# Mutations in a minibinder against D,D-heptose 1,7-bisphosphate phosphatase

The target was a bacterial D,D-heptose 1,7-bisphosphate phosphatase.

Target sequence: MPNDKNSHSLNKNKALFLDRDGVINYDYGYVYKKENFIFRSEIFDICKKALFYKFKIIIITNQSGIGQNLYTKKDFDLLNKFMIEKFTAKKIQISDVYYCPYHPIKGKGKYLKDSYNRKPNPGMLIQASREHLINLNESIMIGDKETDYKAAISAKLKYYIDANQKDWDQKFFKLIYDLRKNKCDNEHNN

Starting binder: MSLRISYDPRAGRFVSVRRSDAGREFTDDEQRSISDFFKSSRDEARAAFAAGRDGVMTFTWRKR

Predicted structure:
Amino acid sequence: MPNDKNSHSLNKNKALFLDRDGVINYDYGYVYKKENFIFRSEIFDICKKALFYKFKIIIITNQSGIGQNLYTKKDFDLLNKFMIEKFTAKKIQISDVYYCPYHPIKGKGKYLKDSYNRKPNPGMLIQASREHLINLNESIMIGDKETDYKAAISAKLKYYIDANQKDWDQKFFKLIYDLRKNKCDNEHNN
Amino acid sequence: MSLRISYDPRAGRFVSVRRSDAGREFTDDEQRSISDFFKSSRDEARAAFAAGRDGVMTFTWRKR
């Protein structure tokens, strides 16, 4: 009988999961061109702090504009490359980007689908946890929509920051510091 | 050049962005300035809404 001694509840990595639109960039509807992509400047210090505490940074984004024929996969890939290059220029490594092009009502053709990867479903979070060996109980999600919150809850991710709150960056800094301090205190426990 | 943005504080989101130019890539300095402009515009709109003003508010950023 196989022995499951490699319990997935003991995954070693921690992640900061980020929605893109409304968290990394200002969202005003179907942003797909780099000349219209405006960073929320708080995100850079947030990401630097996460990397300092050894969190991987993983982006989880609904992109139903692809499935609605409002922009193409190529448009998304070019904007994604632009975004990653700007993070890299600030010495911020993004570990991965997960996207869902489906929409259960507005999707066209094969994109008309209630996908398990579309937030509020947890599919992209679960896939990222599996592929990057993430302990969701030690990980943080930042989102700006109820669907982000519901996806995090459904994935049993323990910590959530609402990017629409005043001082959301200060709330993040306190949370991640407290998580690291508590883990360090536990390691000093004989 | 200039950038006009509109924020709807009742809906809690930006509802339009319009550039006066052909849409060239912003420089890093422009990105920083525009990002601060978005943040301050939203903060102003939310404060006005909390003080009883309703309706969409429009703001203009101008390159110096």

Nothing was measured, and all structures and effects described here are computed predictions.

## p.Phe14Asn, p.Ser35Asn and p.Arg42His

Predicted binding went down sharply with p.Phe14Asn, p.Ser35Asn and p.Arg42His. Binder strand residue 14 traded packing against target Tyr26 for hydrogen bonds to target Asp27. In the binder's helix, Asn35 bonded to target Ser41 but lacked serine's bonds to target Tyr26 and Phe39, while His42 rested against target Tyr26. Salt bridges to target Lys34 and Lys86 also disappeared, so the damage appeared widespread.

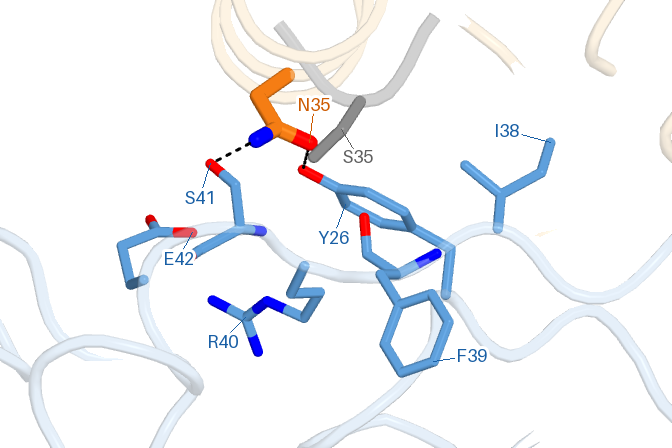
Binder p.Ser35Asn near target Tyr26, Phe39 and Ser41, with the old side chain gray, the new one orange and target residues blue. Only one of the repeated predictions is pictured each time, with dashes for its possible hydrogen bonds; a bond that most other predictions lack is treated as absent in the text.

## p.Arg24Gln

With p.Arg24Gln, the modelled complex seemed more loosely bound. This binder loop residue only grazed target Glu35 in either form. Hydrogen bonds to the backbone of target Phe39 and Asn164 were lost elsewhere, an effect the local contacts did not explain.

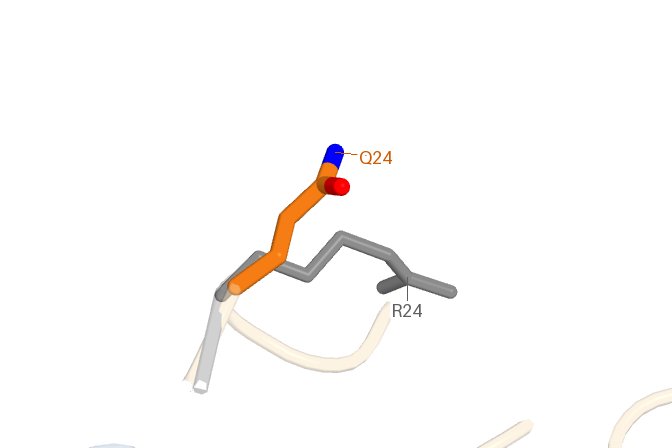
Binder p.Arg24Gln, with no target residue close enough to be drawn.

## p.Arg24Tyr, p.Phe38Leu and p.Arg46Asn

Under p.Arg24Tyr, p.Phe38Leu and p.Arg46Asn, predicted binding was much worse. In the binder's helix, Leu38 kept target Tyr26 and Ile38 but no longer reached Tyr28, and the shorter Asn46 lost the hydrogen bond to the backbone of target Asn164. Binder Tyr24 made no lasting contact. Any of these could have contributed.

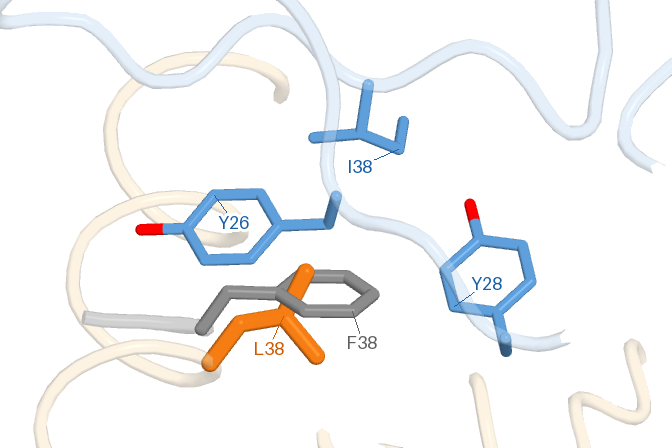
Binder p.Phe38Leu with target Tyr26, Tyr28 and Ile38.

## p.Lys39Arg

The model suggested that p.Lys39Arg left affinity about where it was. The binder's helical lysine had lain against target Glu42, with its backbone bonded to target Tyr26. Arginine instead formed a salt bridge with that glutamate and a hydrogen bond to target Ser41. The exchange was apparently even and was not kept.

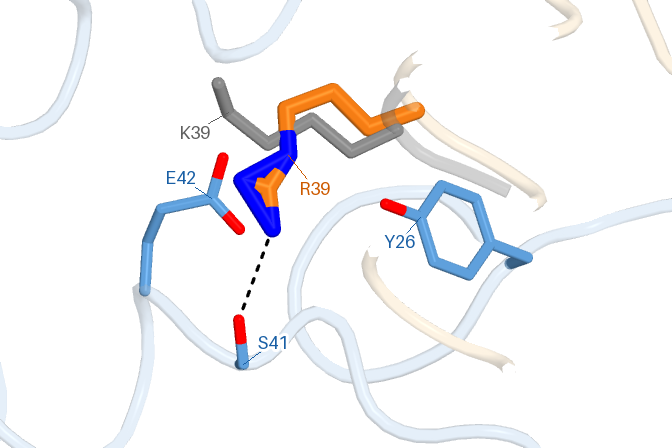
Binder p.Lys39Arg with target Tyr26, Ser41 and Glu42.

## p.Arg32Trp, p.Arg42Glu and p.Arg46Glu

After p.Arg32Trp, p.Arg42Glu and p.Arg46Glu, the complex was expected to form far less readily. Binder Arg32 and Arg42 had sat near like charges, target Lys90 and Arg40, so replacing them might have relieved repulsion. Binder Trp32 did pack against target Ser41, but neither glutamate found a stable partner, and the bond to target Asn164 was lost.

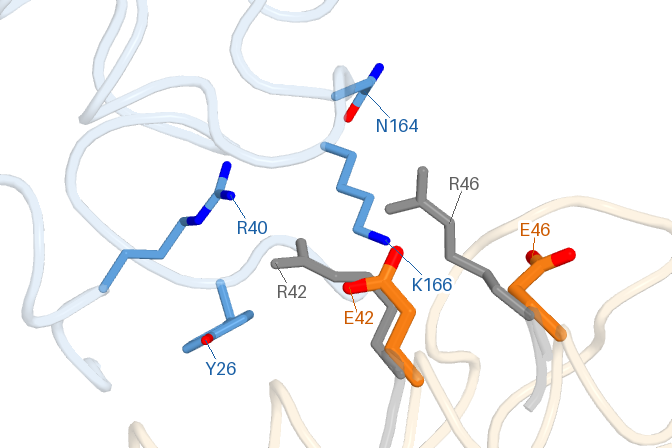
Binder p.Arg42Glu and p.Arg46Glu with target Tyr26, Arg40, Asn164 and Lys166.

## p.Phe14Tyr, p.Gln31Phe and p.Ile34Val

Computed binding fell steeply with p.Phe14Tyr, p.Gln31Phe and p.Ile34Val, and the mutant could not be placed reliably. Binder Gln31 had hydrogen-bonded to the backbone of target Phe37 and Phe39, which a phenylalanine side chain cannot do. Valine also offered less bulk where binder Ile34 had met target Ile38.

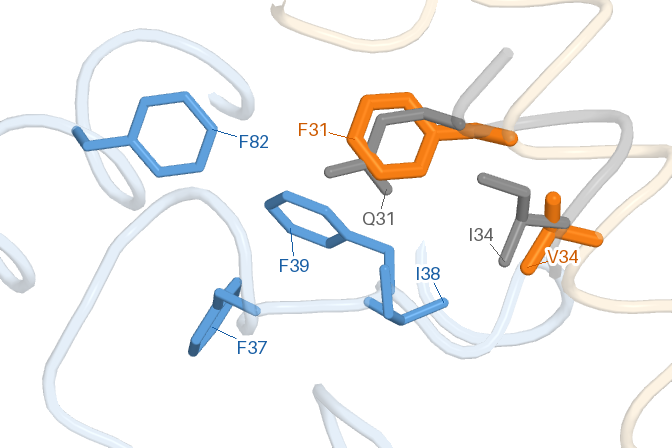
Binder p.Gln31Phe and p.Ile34Val with target Phe37, Ile38, Phe39 and Phe82.

## p.Phe14Tyr, p.Gln31Ser and p.Phe38Gln

With p.Phe14Tyr, p.Gln31Ser and p.Phe38Gln, the predicted complex seemed less tightly bound. Binder Tyr14 and Gln38 both still lay against target Tyr26 and Tyr28, and the glutamine added a hydrogen bond to the latter while losing target Ile38. Binder Ser31, probably too short to reach the target backbone, held no contact. The binder shifted and lost its original salt bridges, gaining one to target Lys90.

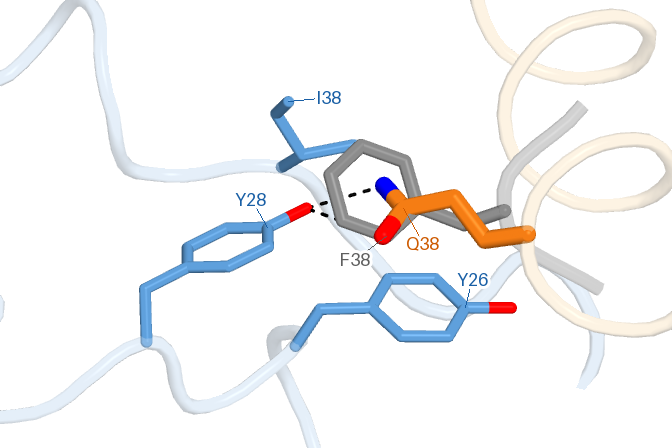
Binder p.Phe38Gln with target Tyr26, Tyr28 and Ile38.

## p.Phe14His, p.Glu25Gln and p.Lys39Arg

Under p.Phe14His, p.Glu25Gln and p.Lys39Arg, modelled binding was far worse. Binder His14 retained target Tyr26 but lost Tyr28. In the binder's loop, neutral Gln25 gave up the salt bridge to target Lys34 and only brushed that residue and Phe82. Since p.Lys39Arg alone had changed little, the other mutations were the likelier causes.

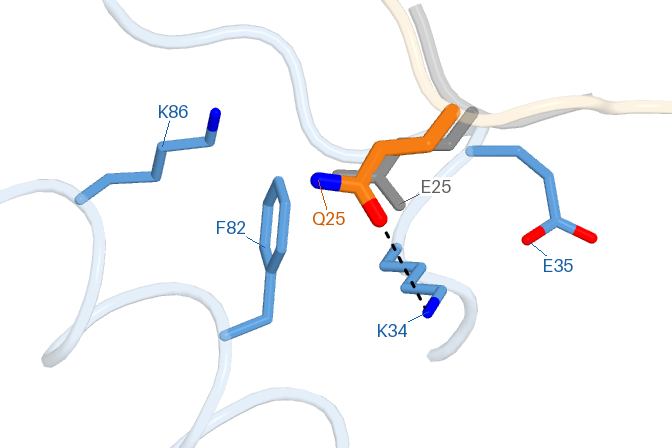
Binder p.Glu25Gln with target Lys34, Glu35, Phe82 and Lys86.

## p.Arg19Thr, p.Glu25Gln and p.Arg32Ile

The model suggested that p.Arg19Thr, p.Glu25Gln and p.Arg32Ile left affinity far lower, with no dependable binding position. The mutations removed the strand arginine that had bonded to the backbone of target Glu35, the charge paired with target Lys34, and the like charge near target Lys90. Their separate effects could not be resolved.

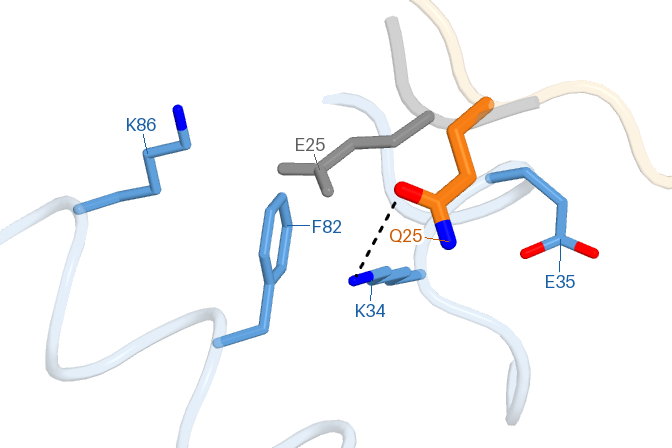
Binder p.Glu25Gln beside target Lys34, Glu35, Phe82 and Lys86.

## p.Gln31Asn

Once the binder carried p.Gln31Asn, the complex was expected to form more readily, and this mutant became the current lead. The shorter amide lost the backbone bond to target Phe37 but kept the one to Phe39 and packed against that residue. Binder Asp28 gained a salt bridge to target Lys90, and binder Ser35 a further bond to target Tyr26, suggesting a better seated helix.

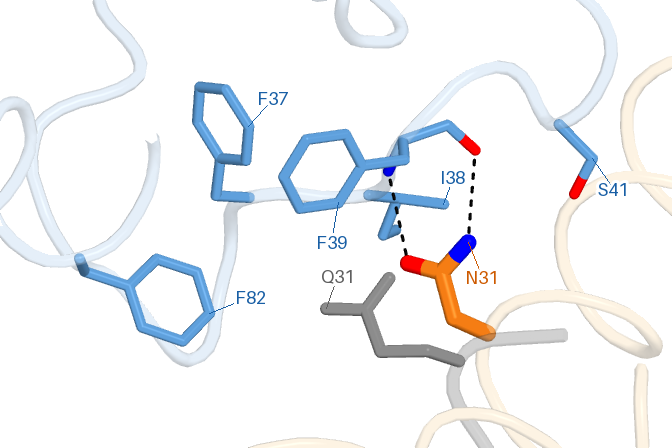
Binder p.Gln31Asn with target Phe37, Ile38, Phe39 and Ser41.

## p.Phe14Leu, p.Ile34Thr and p.Lys39Val

Predicted binding dropped far below that of the current lead with p.Phe14Leu, p.Ile34Thr and p.Lys39Val. No reliable arrangement emerged. The mutant lacked the ring against target Tyr26 and Tyr28, some hydrophobic bulk against target Ile38, and the charge that in the current lead paired with target Glu42.

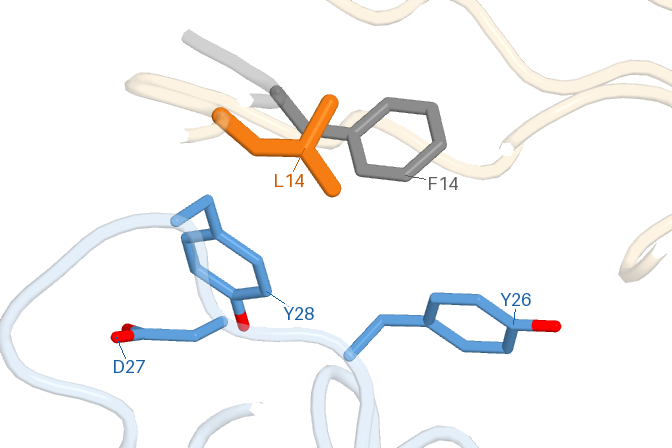
Binder p.Phe14Leu with target Tyr26, Asp27 and Tyr28.

## p.Lys39Pro

With p.Lys39Pro, the modelled complex seemed much more loosely bound, and its geometry was uncertain. Proline could not preserve the salt bridge to target Glu42. Lacking a backbone amide hydrogen, it probably also distorted the binder's main contact helix.

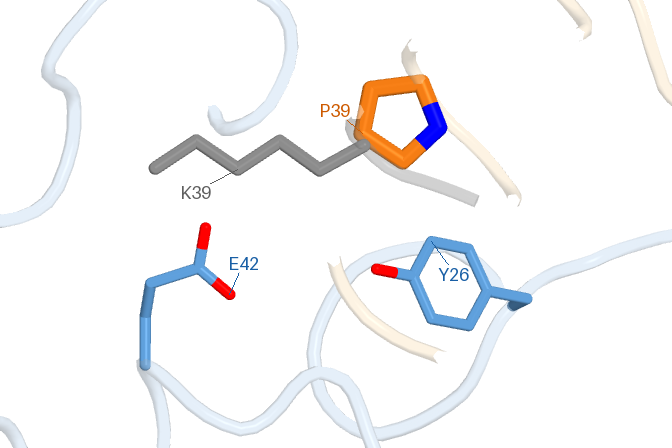
Binder p.Lys39Pro with target Tyr26 and Glu42.

## p.Arg19Lys, p.Glu25Leu and p.Lys39Arg

Under p.Arg19Lys, p.Glu25Leu and p.Lys39Arg, predicted binding was better, and all three joined Asn31 in the current lead. Binder Lys19 kept the backbone bond to target Glu35, and binder Arg39 the salt bridge to target Glu42. Binder Leu25 gave up a salt bridge but packed against target Lys34 and Glu35, perhaps suiting their aliphatic portions. No mutation could be credited alone.

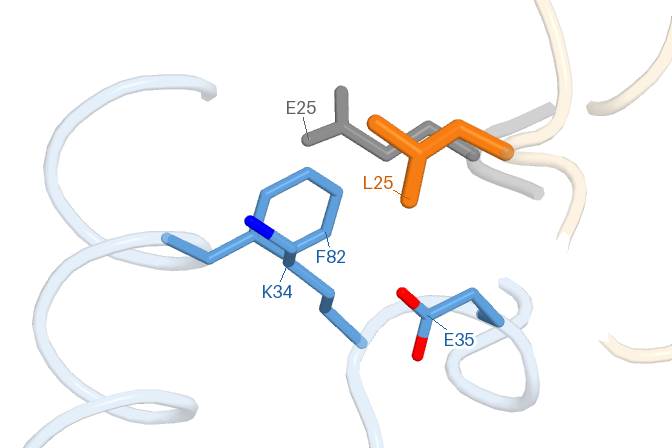
Binder p.Glu25Leu with target Lys34, Glu35 and Phe82.

## p.Val15Tyr, p.Leu25Lys and p.Phe38Leu

The model suggested that p.Val15Tyr, p.Leu25Lys and p.Phe38Leu left affinity much lower than before. Binder Lys25 placed a positive charge beside target Lys34, a plausible source of repulsion. Binder Leu38 still met target Tyr26 and Ile38, and strand residue 15 remained at the fringe of target Tyr28.

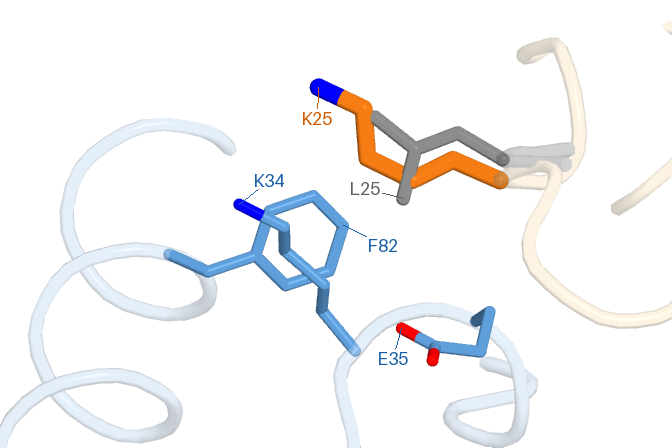
Binder p.Leu25Lys with target Lys34, Glu35 and Phe82.

## p.Ile34Leu

After p.Ile34Leu, the complex was expected to form about as readily. Both isomers packed against target Ile38, so this helix position seemed to tolerate a different shape of the same size. Binder Phe38 regained contact with target Tyr28, but the current lead kept isoleucine.

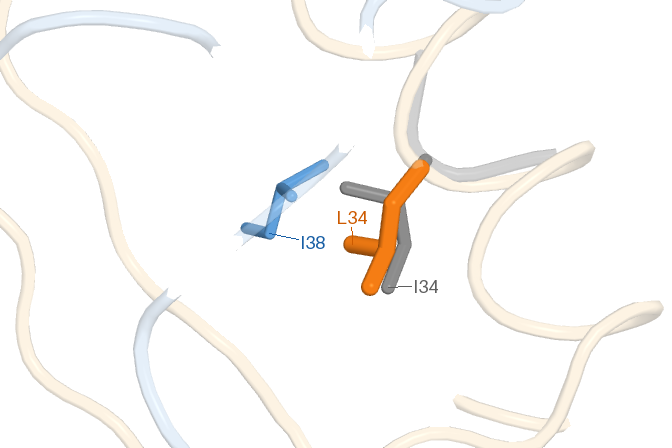
Binder p.Ile34Leu with target Ile38.

## p.Ser35Ala

Computed binding went down greatly with p.Ser35Ala, and the mutant had no trustworthy placement. Binder Ser35 had nestled against target Ser41, bonding to its backbone and to target Tyr26. Alanine removed only the hydroxyl, which suggested that this group anchored the helix.

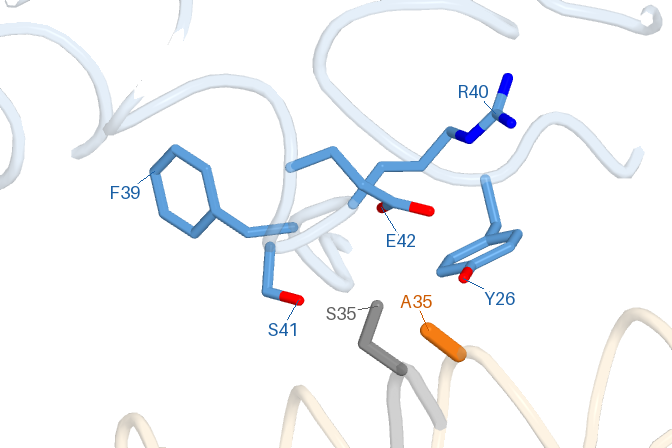
Binder p.Ser35Ala with target Tyr26, Phe39, Arg40 and Ser41.

## p.Val15Leu, p.Phe26Leu and p.Phe38Met

With p.Val15Leu, p.Phe26Leu and p.Phe38Met, the predicted complex seemed more tightly bound, and all three entered the current lead. Binder Met38 preserved the packing against target Tyr26 and Ile38. Binder Leu15 only skimmed target Tyr28, and loop residue 26 largely withdrew from target Ile38. Flexible methionine may have fitted better, but the contacts did not explain the gain.

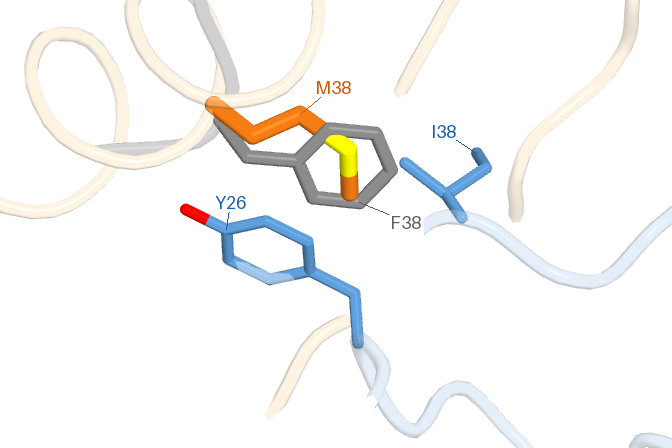
Binder p.Phe38Met with target Tyr26 and Ile38.

## p.Lys19Asn

Under p.Lys19Asn, predicted binding was essentially unaffected, and the mutation was not kept. The shorter side chain lost the backbone bond to target Glu35, and binder Leu25 lost touch with target Phe82. Neither contact appeared essential here.

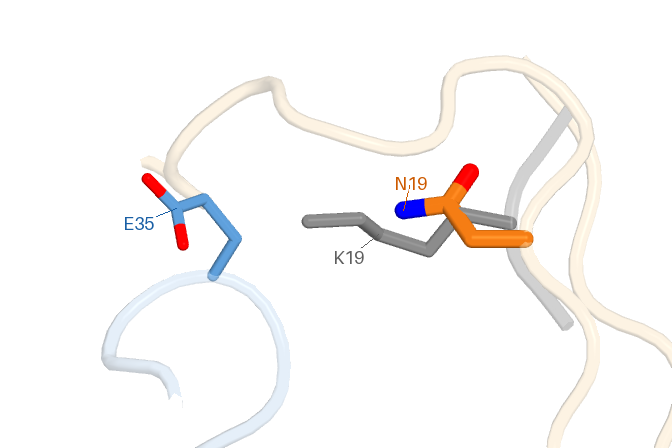
Binder p.Lys19Asn with target Glu35.

## The final design

The best design carried p.Val15Leu, p.Arg19Lys, p.Glu25Leu, p.Phe26Leu, p.Gln31Asn, p.Phe38Met and p.Lys39Arg. It was predicted to bind far better than the starting binder, through a confidently modelled interface.

Final binder: MSLRISYDPRAGRFLSVRKSDAGRLLTDDENRSISDFMRSSRDEARAAFAAGRDGVMTFTWRKR

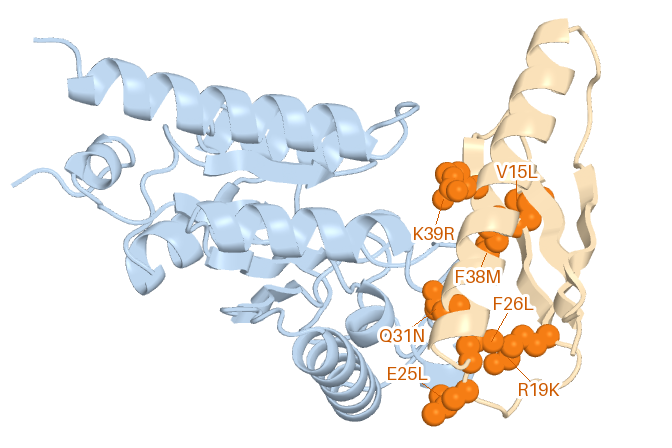
The final complex, with the target pale blue, the binder pale orange and side chains that differ from the start as orange spheres.

## What the predictions favored

The predictions favored small polar side chains against the target's loop from Phe39 to Ser41: serine at binder position 35, and asparagine over glutamine at 31. Around them, they favored hydrophobic cover for target Tyr26, Tyr28 and Ile38, supplied by binder Phe14, Val17, isoleucine or leucine at 34, and methionine or phenylalanine at 38.

At the edges, the leading designs paired lysine or arginine at binder position 39 with target Glu42, binder Asp28 with target Lys86, and binder Arg46 with the backbone of target Asn164. Binder position 25 accepted leucine or glutamate beside target Lys34, while position 19 tolerated losing its hydrogen bond.

The clearest things to avoid were removing the hydroxyl of binder Ser35 and putting proline at helix position 39. Even the peripheral p.Arg24Gln lowered predicted binding. Replacing binder Phe14, placing glutamine or lysine at 25 or leucine at 38, and removing the seemingly repulsive binder Arg32 or Arg42 were also disfavored, though each was tested only alongside other mutations.